Engineer: A binder has to displace water from a protein surface and repay that cost with matching shape and chemistry. Here the surface belongs to the Holliday junction nuclease RuvC, and the candidate is a 66-residue minibinder.

The target sequence is MSSAKPIRVLAFDTSMTCPGVAIIEVRNRKPTIKALSHVKPNPSRSHAHRAEVIEGWAMMFLDKNCPRDGFDYVVREDFAGKTSTSNYPVLAAWNACERATSRFGLSFDKYWKTPTAKQPQLGIPATTVKSMVAGSGKAEKDELQASVRRMTGYTGEFANFDESDAAAIGLAWLIHEGLIDKPKEDDK

The starting binder is MNLSKRLRKRFVKLFRRAESGRKPGLLDDEDEEELEEVMDDDDEFIEVLKKKLDIDASFRSEDDEN

Backbone model:
């Protein structure tokens, strides 16, 4: 049985305002951050133009960072709120990222809360990400980012919280799959 | 950054698609000419593209250390 191949996760924190993306690699149950990116589209342009920017950004990120053997998981945070036209911007951003990943032969994984769930969610709920990675579904962004650093040993820069949120989404997925451990409750 | 020339041309075409309507796309003919001048330099291509799209973006990877 080969243990030389790492597990790789591509994780998106999708939004129309400032989406982020992270690549996480797992070796010997230890996750590390391999790549991070974000983009801030020009808010004075239409949703369609911003979505094109997001698609291009995701394509550039993947062109630079997609490993030859791809990813084991491609994941995202679920959107919050009710099904309504108010979700159009986030769904347009979702589509932009899906168009980019599909060009690289990648498809987003569906989140099954339990093996017996009757239907999947299209992403991991935000409260679930915070609960798994920071120990509380009400964790603040700085607490979540700090836990991402502790879990991965990452000492570099996060340009903003959208990059660390993307990393947190990937870590939450790995915890859910049983591939890494939850962080300790006591941060020693 | 290792962008293939084919993918760089696709990136330019992607941002030009909106021009098929009555509104200009994100890039015009002058922008495309400027991007062609730097097409062979991945880093310069990306920086020019960011300016032309008036966006902010950051890319970091483990291999960019040093």
């Amino acid at each position: 049985m080969s243990s030389a191949k790492p597990i790789r996760v591509l994780a998106f924190d999708t939004s129309m305002t400032c989406p982020g993306v992270a690549i996480i690699e797992v070796r010997n149950r230890k996750p590390t951050i391999k790549a991070l990116s974000h983009v801030k589209p020009n808010p004075s342009r239409s949703h369609a133009h911003r979505a094109e920017v997001i698609e291009g950004w995701a394509m550039m990120f993947l062109d630079k960072n997609c490993p030859r053997d791809g990813f084991d998981y491609v994941v995202r945070e679920d959107f919050a709120g009710k099904t309504s036209t108010s979700n159009y911007p986030v769904l347009a951003a979702w589509n932009a990222c899906e168009r980019a990943t599909s060009r690289f032969g990648l498809s987003f994984d569906k989140y099954w809360k339990t093996p017996t769930a009757k239907q999947p969610q299209l992403g991991i709920p935000a409260t679930t990400v915070k609960s798994m990675v920071a120990g509380s579904g009400k964790a603040e962004k700085d607490e979540l980012q700090a836990s991402v650093r502790r879990m991965t040993g990452y000492t570099g820069e996060f340009a903003n919280f959208d990059e660390s949120d993307a990393a947190a989404i990937g870590l939450a997925w790995l915890i859910h799959e049983g591939l890494i451990d939850k962080p300790k409750e006591d941060d020693k | 950054m290792n962008l293939s020339k084919r993918l760089r041309k696709r990136f330019v075409k992607l941002f030009r698609r909106a021009e098929s309507g009555r509104k200009p796309g994100l890039l015009d003919d002058e922008d495309e000419e400027e991007l062609e001048e730097v097409m062979d330099d991945d880093d310069e291509f990306i920086e020019v593209l960011k300016k032309k799209l008036d966006i902010d973006a950051s890319f970091r990877s483990e291999d960019d250390e040093n």

Analyst: Every structure here is predicted, and every verdict on binding is computed from those structures rather than measured. Each design mutates the reference, meaning the best binder so far, and is compared with it.

Engineer: Take p.Ala18Leu, in the binder's first helix. The starting design has no reliable placement on the target, so Ala18 has no assignable partners. Does the variant gain or lose predicted affinity?

Analyst: Neither; predicted affinity is about unchanged. The binder still has no convincing position, so contacts cannot explain the result. The start remains the reference.

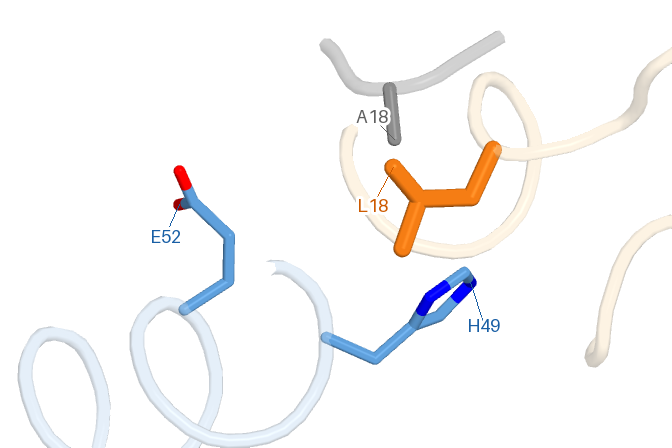
The p.Ala18Leu site with target His49 and Glu52, showing the old side chain in gray, the new one in orange and target residues in blue. Here and below, any dashes link polar atoms that lie close in one sampled model; the description keeps to bonds found in a majority of the models.

Engineer: Ala57, in the binder's strand, likewise has no assignable partners. True or false: p.Ala57Ile is predicted to bind less tightly than the reference.

Analyst: False; it is predicted to bind more tightly and becomes the reference. The binder now has a credible placement, with Ile57 against target Val39. Isoleucine is branched near the backbone and suits strands, so it may both steady this one and cover a nonpolar patch.

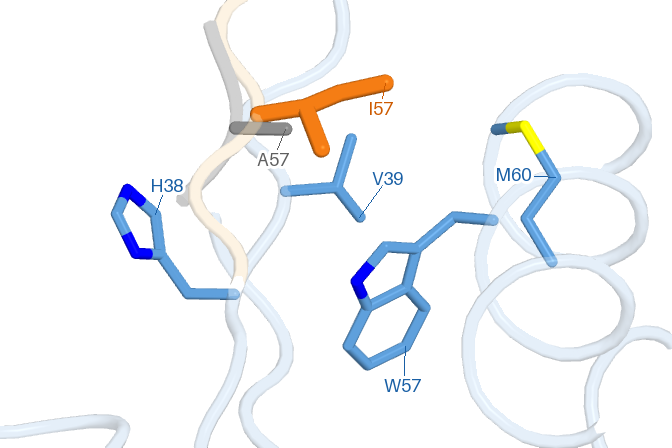
The p.Ala57Ile site with target His38, Val39, Trp57 and Met60.

Engineer: Binder Leu3, early in the first helix, only grazes target Asp63. Will the target be bound less tightly after p.Leu3Arg?

Analyst: No, about equally tightly in the prediction, so the reference stands. Arg3 forms a salt bridge with target Asp63, but one between binder Arg60 and target Glu157 disappears. The gain and loss may cancel.

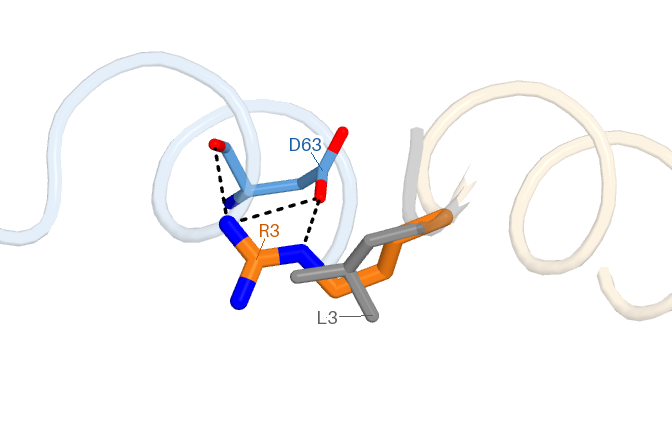
The p.Leu3Arg site with target Asp63.

Engineer: Binder loop residue Glu62 lies against target Lys34, with a salt bridge and a hydrogen bond between their backbones. Could p.Glu62Lys weaken the interaction?

Analyst: Unlikely; it is expected to stay similar, and Glu62 is retained. Lys62 puts two positive charges close together, yet keeps the backbone bond. That suggests the backbone pairing matters more here than the charge.

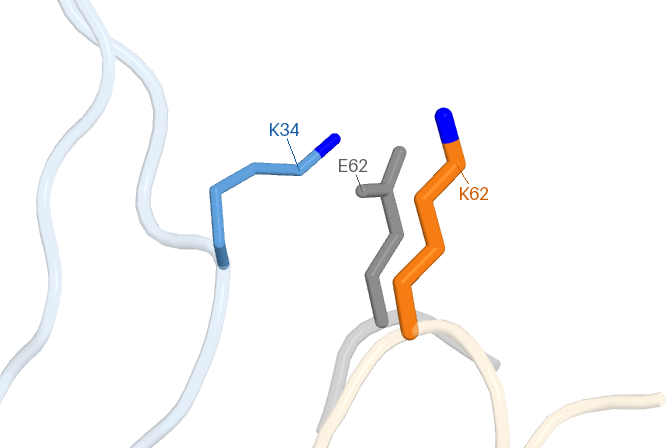
The p.Glu62Lys site with target Lys34.

Engineer: Phe59, on the binder's strand, nestles among target Ser37, Trp57, Met60, Phe61 and Lys64. Is binding preserved, improved or reduced following p.Phe59Leu?

Analyst: Reduced, by prediction, so Phe59 stays. With leucine, the binder can no longer be placed with confidence. The smaller side chain probably cannot fill this largely hydrophobic pocket as the broad ring does.

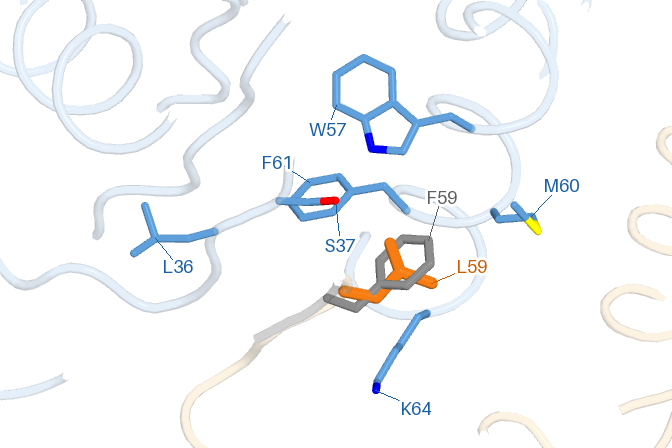
The p.Phe59Leu site with target Ser37, Trp57, Met60, Phe61 and Lys64.

Engineer: Leu14, in the binder's first helix, just brushes target Glu52. Tell me whether p.Leu14Arg gains or loses affinity.

Analyst: It gains predicted affinity and is carried forward. Arg14 rests against target Glu52 and forms salt bridges with both Glu52 and Glu55. Target Arg99 and Arg103 are also close, but pairing with the acids apparently outweighs their repulsion.

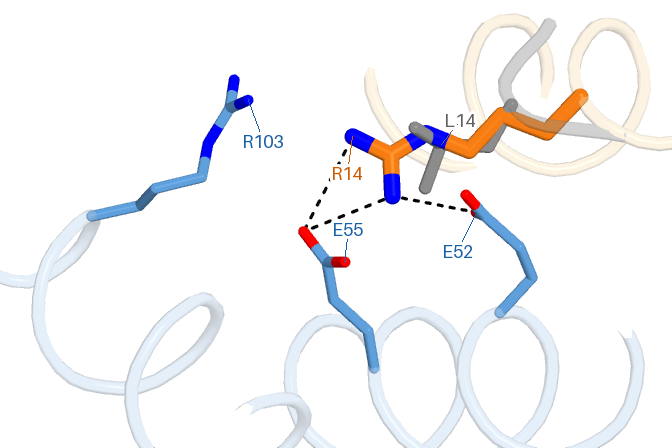
The p.Leu14Arg site with target Glu52, Glu55 and Arg103.

Engineer: In the same helix, Leu3 still grazes target Asp63, while Leu7 meets target Met59 and Asp63. True or false: p.Leu3Arg + p.Leu7Ile loosens predicted binding.

Analyst: False; modelled binding tightens, and both mutations enter the reference. Arg3 contacts target Asp63 and Phe104, making a salt bridge to the aspartate and a hydrogen bond to its backbone. Ile7 keeps leucine's partners and adds target Met60. Binder Arg10 gains a salt bridge to target Glu55, though it also nears target Arg99. Since Arg3 alone made little difference earlier, Ile7 may help seat the helix, but this design cannot apportion the credit.

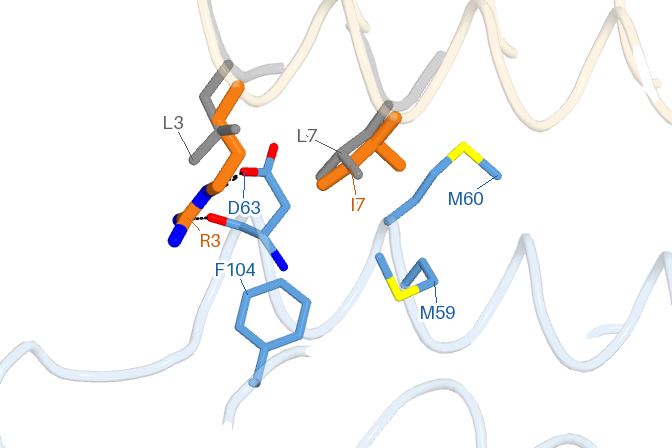
The p.Leu3Arg + p.Leu7Ile sites with target Met59, Met60, Asp63 and Phe104.

Engineer: Asp54, in a binder loop, hydrogen-bonds to target Asn42. Will the target be held less tightly after p.Asp54Gly?

Analyst: No, about as tightly in the model, and the reference is unchanged. Gly54 hardly reaches target Asn42, while binder Asp56 settles against target Lys40. The lost bond may be worth little, since water can satisfy such polar groups too.

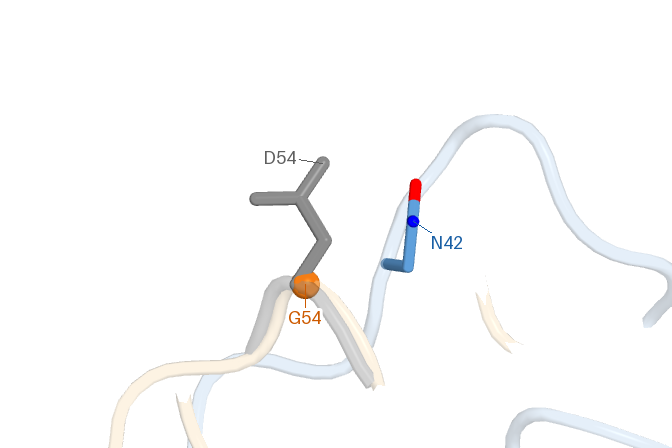
The p.Asp54Gly site with target Asn42.

Engineer: Binder loop residue Ile55 touches target Pro41 and Val53, and binder Phe59 sits against target Ser37, Trp57, Met60 and Phe61. Could p.Ile55Val + p.Phe59Tyr weaken the interaction?

Analyst: Yes, it is predicted to, and neither mutation is kept. Both residues retain those partners, and Tyr59 adds a hydrogen bond to the backbone of target Trp57. Burying a hydroxyl may cost more than that bond repays, or the shorter valine may fit less snugly. The two effects cannot be separated here.

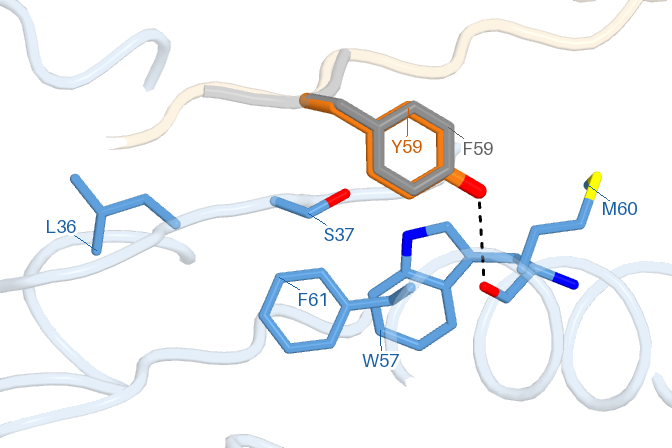
The p.Phe59Tyr site with target Leu36, Ser37, Trp57, Met60 and Phe61.

Engineer: Phe11, in the binder's first helix, covers target Val53, Gly56 and Met60. Does p.Phe11Trp preserve, improve or reduce binding?

Analyst: It reduces predicted binding, so Phe11 stays. Trp11 keeps those contacts and reaches target Trp57, and binder Arg8 meets target Met60, but binder Arg14 now lies near target Arg103. The hollow over the target's glycine may be too small to take the larger ring comfortably, so extra contacts need not mean a better fit.

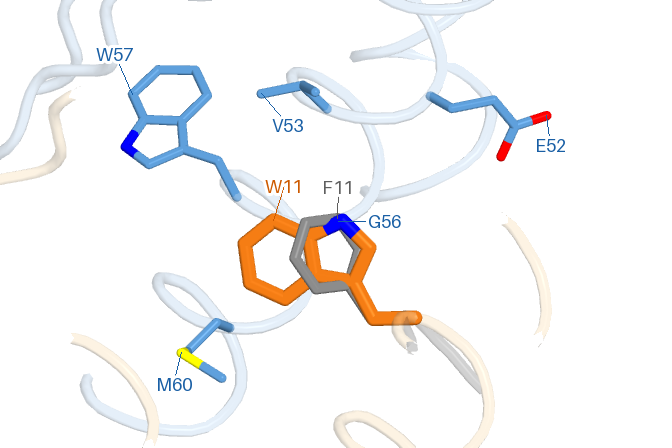
The p.Phe11Trp site with target Val53, Gly56, Trp57 and Met60.

Engineer: Asp42, in the binder's third helix, scarcely reaches target Lys64. Does p.Asp42Glu gain or lose affinity?

Analyst: Neither; computed affinity is much the same, and Asp42 remains. The longer glutamate makes a salt bridge with target Lys64, while binder Arg10 loses its bridge to target Glu55. This looks like one ion pair traded for another.

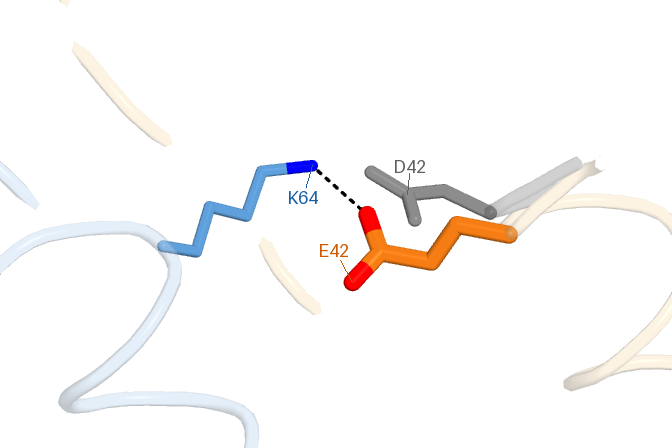
The p.Asp42Glu site with target Lys64.

Engineer: Phe15, in the binder's first helix, leans on target His49, Glu52 and Val53. True or false: p.Phe15Leu is expected to bind less tightly than the reference.

Analyst: False; it is expected to bind more tightly and becomes the reference. Leu15 touches only target Glu52 and Val53. Along the helix, binder Ile7, Arg10 and Ala18 gain contacts with target Phe104, Arg103 and Glu52, respectively. Binder Ile46 leaves target Met60, and binder Asp54 loses its bond to target Asn42. The smaller side chain plausibly lets the whole helix settle better.

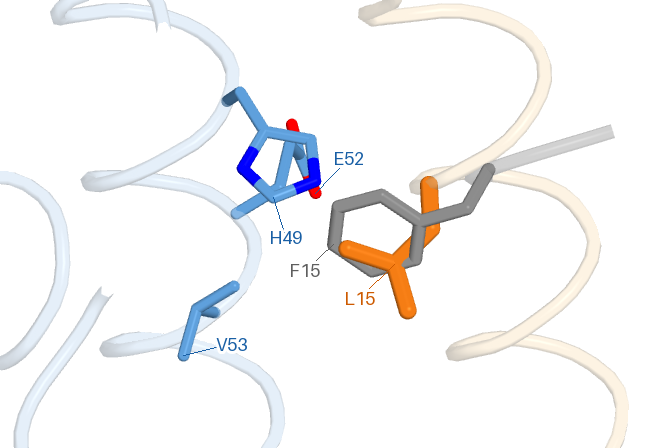
The p.Phe15Leu site with target His49, Glu52 and Val53.

Engineer: Binder Asp54 now only skims target Asn42. Arg60, on the binder's strand, pairs backbones with target Leu36, rests on target Glu157 and forms salt bridges with it and Glu163. Will binding be looser after p.Asp54Gly + p.Arg60Lys?

Analyst: No, it is predicted to be about equal, so neither is adopted. Gly54 also skims target Asn42, and Lys60 keeps the backbone bond and the bridge to target Glu163 but loses Glu157. Binder Phe45 leaves target Met60, and binder Asp56 loses a hydrogen bond to target His38. These contacts appear dispensable in this setting.

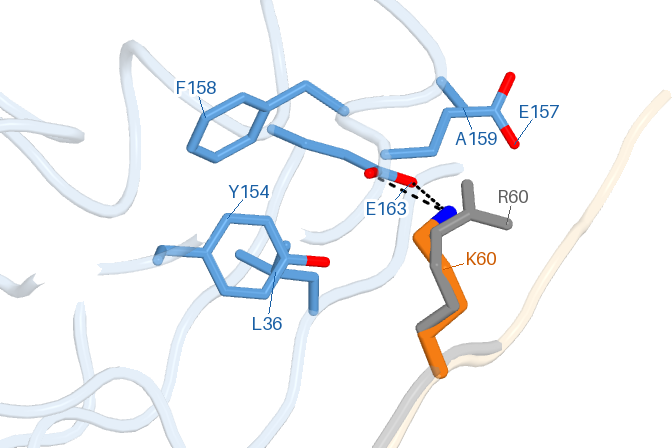
The p.Arg60Lys site with target Leu36, Glu157 and Glu163.

Engineer: Binder Arg3 lies against target Asp63, pairing with its charge and hydrogen-bonding to its backbone. Could p.Arg3Leu weaken the interaction?

Analyst: Yes, the prediction is weaker binding, and Arg3 is kept. Leu3 makes only glancing contact with target Asp63, though binder Ile46 regains target Met60. Arginine's value seems to depend on context: in the earlier design where it made little difference, it formed the salt bridge without the backbone bond.

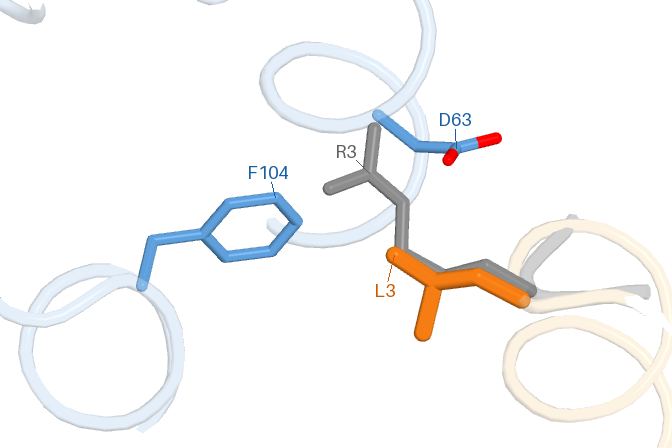
The p.Arg3Leu site with target Asp63 and Phe104.

Engineer: Binder Arg60 still engages target Leu36, Glu157 and Glu163. Is binding preserved, improved or reduced following p.Arg60Lys alone?

Analyst: Preserved, in the prediction, and the reference keeps Arg60. Lys60 holds the backbone bond to target Leu36, also lies against that residue, and bridges to target Glu163. Either positive side chain seems adequate, even without target Glu157.

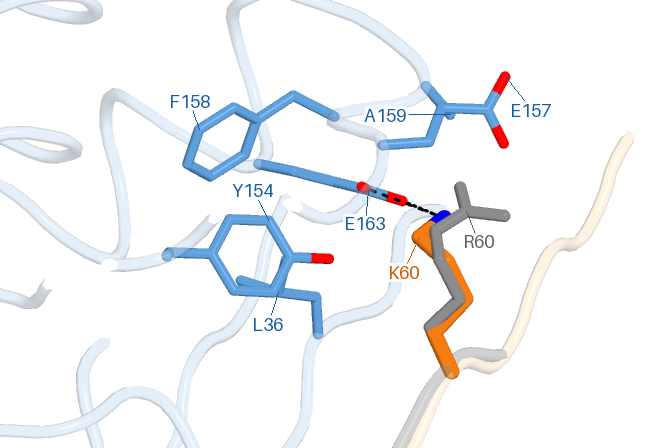
The p.Arg60Lys site with target Leu36, Tyr154, Glu157 and Glu163.

Engineer: Return to binder Phe11, over target Val53, Gly56 and Met60. Tell me whether p.Phe11Tyr gains or loses affinity.

Analyst: It loses a great deal of predicted affinity and is dropped. Tyr11 hydrogen-bonds to the backbone of target Val53 and still covers Gly56, but no longer fits against Val53 or Met60. Binder Arg3 sits less closely on target Asp63, and binder Arg10 loses its bridge to target Glu55. Accommodating the hydroxyl probably displaces the helix. Together with tryptophan, this suggests a snug site with little tolerance for added bulk or polarity.

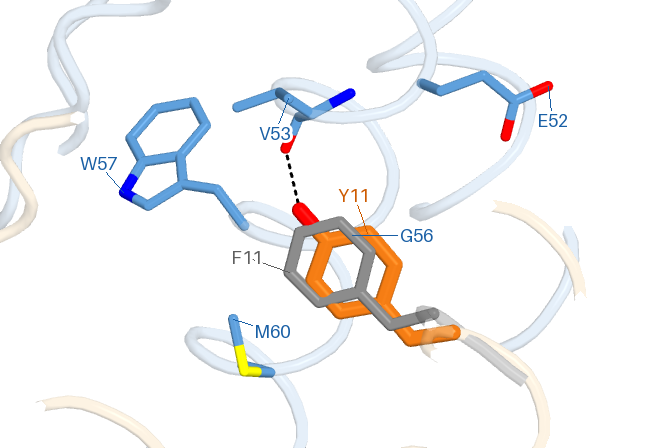
The p.Phe11Tyr site with target Val53, Gly56, Trp57 and Met60.

Engineer: Binder Arg14 bridges to target Glu52 and Glu55, close to target Arg99. True or false: p.Arg14Leu gives weaker predicted binding than the reference.

Analyst: True, far weaker in the model, so Arg14 stays. Leu14 touches both glutamates but cannot pair with their charges. Binder Arg10 gains target Met59 but loses its bridge to Glu55, and binder Arg3 loses its close fit and backbone bond to target Asp63. Arg14's salt bridges probably help position the entire helix.

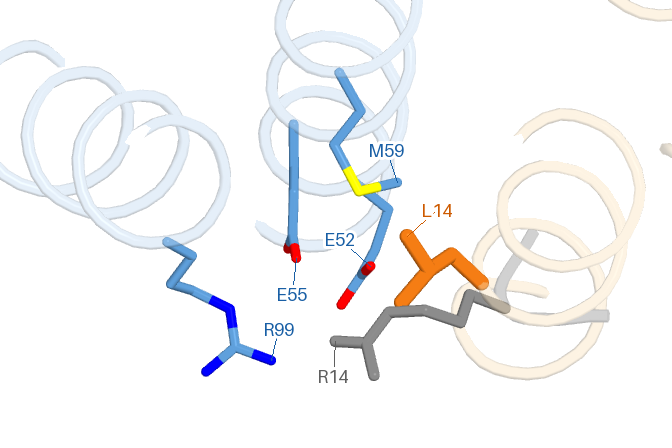
The p.Arg14Leu site with target Glu52, Glu55, Met59 and Arg99.

Engineer: Leu26, in a binder loop, rests against target Arg45 and His49. Will the target be bound less tightly after p.Leu26Gln?

Analyst: No, more tightly by prediction, and this becomes the reference. Gln26 itself only brushes target Arg45. However, binder Glu19 now hydrogen-bonds to target His49, the backbone of binder Gly25 bonds to target Arg45, and binder Ile46 returns to target Met60. Binder Leu15 and Ala18 lose contact with target Val53 and Glu52, respectively. Removing the leucine may free this polar patch for better-suited partners.

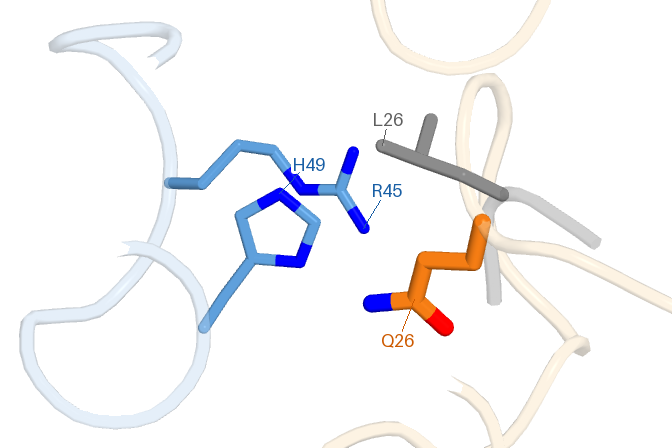
The p.Leu26Gln site with target Arg45 and His49.

Engineer: Which design is best overall?

Analyst: That one, which carries p.Leu3Arg + p.Leu7Ile + p.Leu14Arg + p.Phe15Leu + p.Leu26Gln + p.Ala57Ile. Its predicted binding is far better than the start's, and its interface is modelled with confidence.

Its sequence is MNRSKRIRKRFVKRLRRAESGRKPGQLDDEDEEELEEVMDDDDEFIEVLKKKLDIDISFRSEDDEN

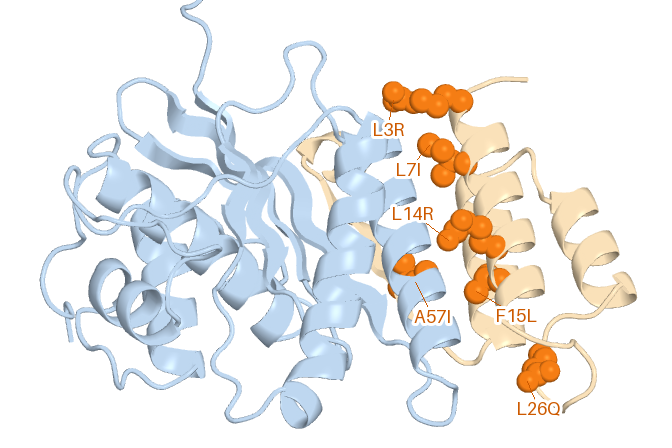
The whole final complex, with the target in pale blue, the binder in pale orange and side chains that differ from the start as orange spheres.

Engineer: What does this target want from a binder?

Analyst: The predictions favor a strand and a helix working together. The binder's strand and the adjoining loop pair backbones with target Lys34, Leu36, His38 and Lys40. The strand supplies a branched hydrophobic residue, Ile57, for target Val39, and a plain aromatic ring, Phe59, for the pocket around target Trp57, Met60 and Phe61.

On the binder's helix, they favor Phe11 over target Gly56, with nonpolar Ile7 beside target Met59 and Met60, and leucine over phenylalanine at position 15. Positive charges flank this core: binder Arg14 for target Glu52 and Glu55, and binder Arg3 for target Asp63. Near target Arg45 and His49, polar glutamine is preferred to leucine at binder position 26.

Binder positions 42, 54, 60 and 62 tolerate the substitutions tried. The predictions argue against enlarging or adding a hydroxyl to binder Phe11, shrinking Phe59, or returning Arg3 or Arg14 to leucine. They also caution against trading a snug nonpolar fit for an extra hydrogen bond.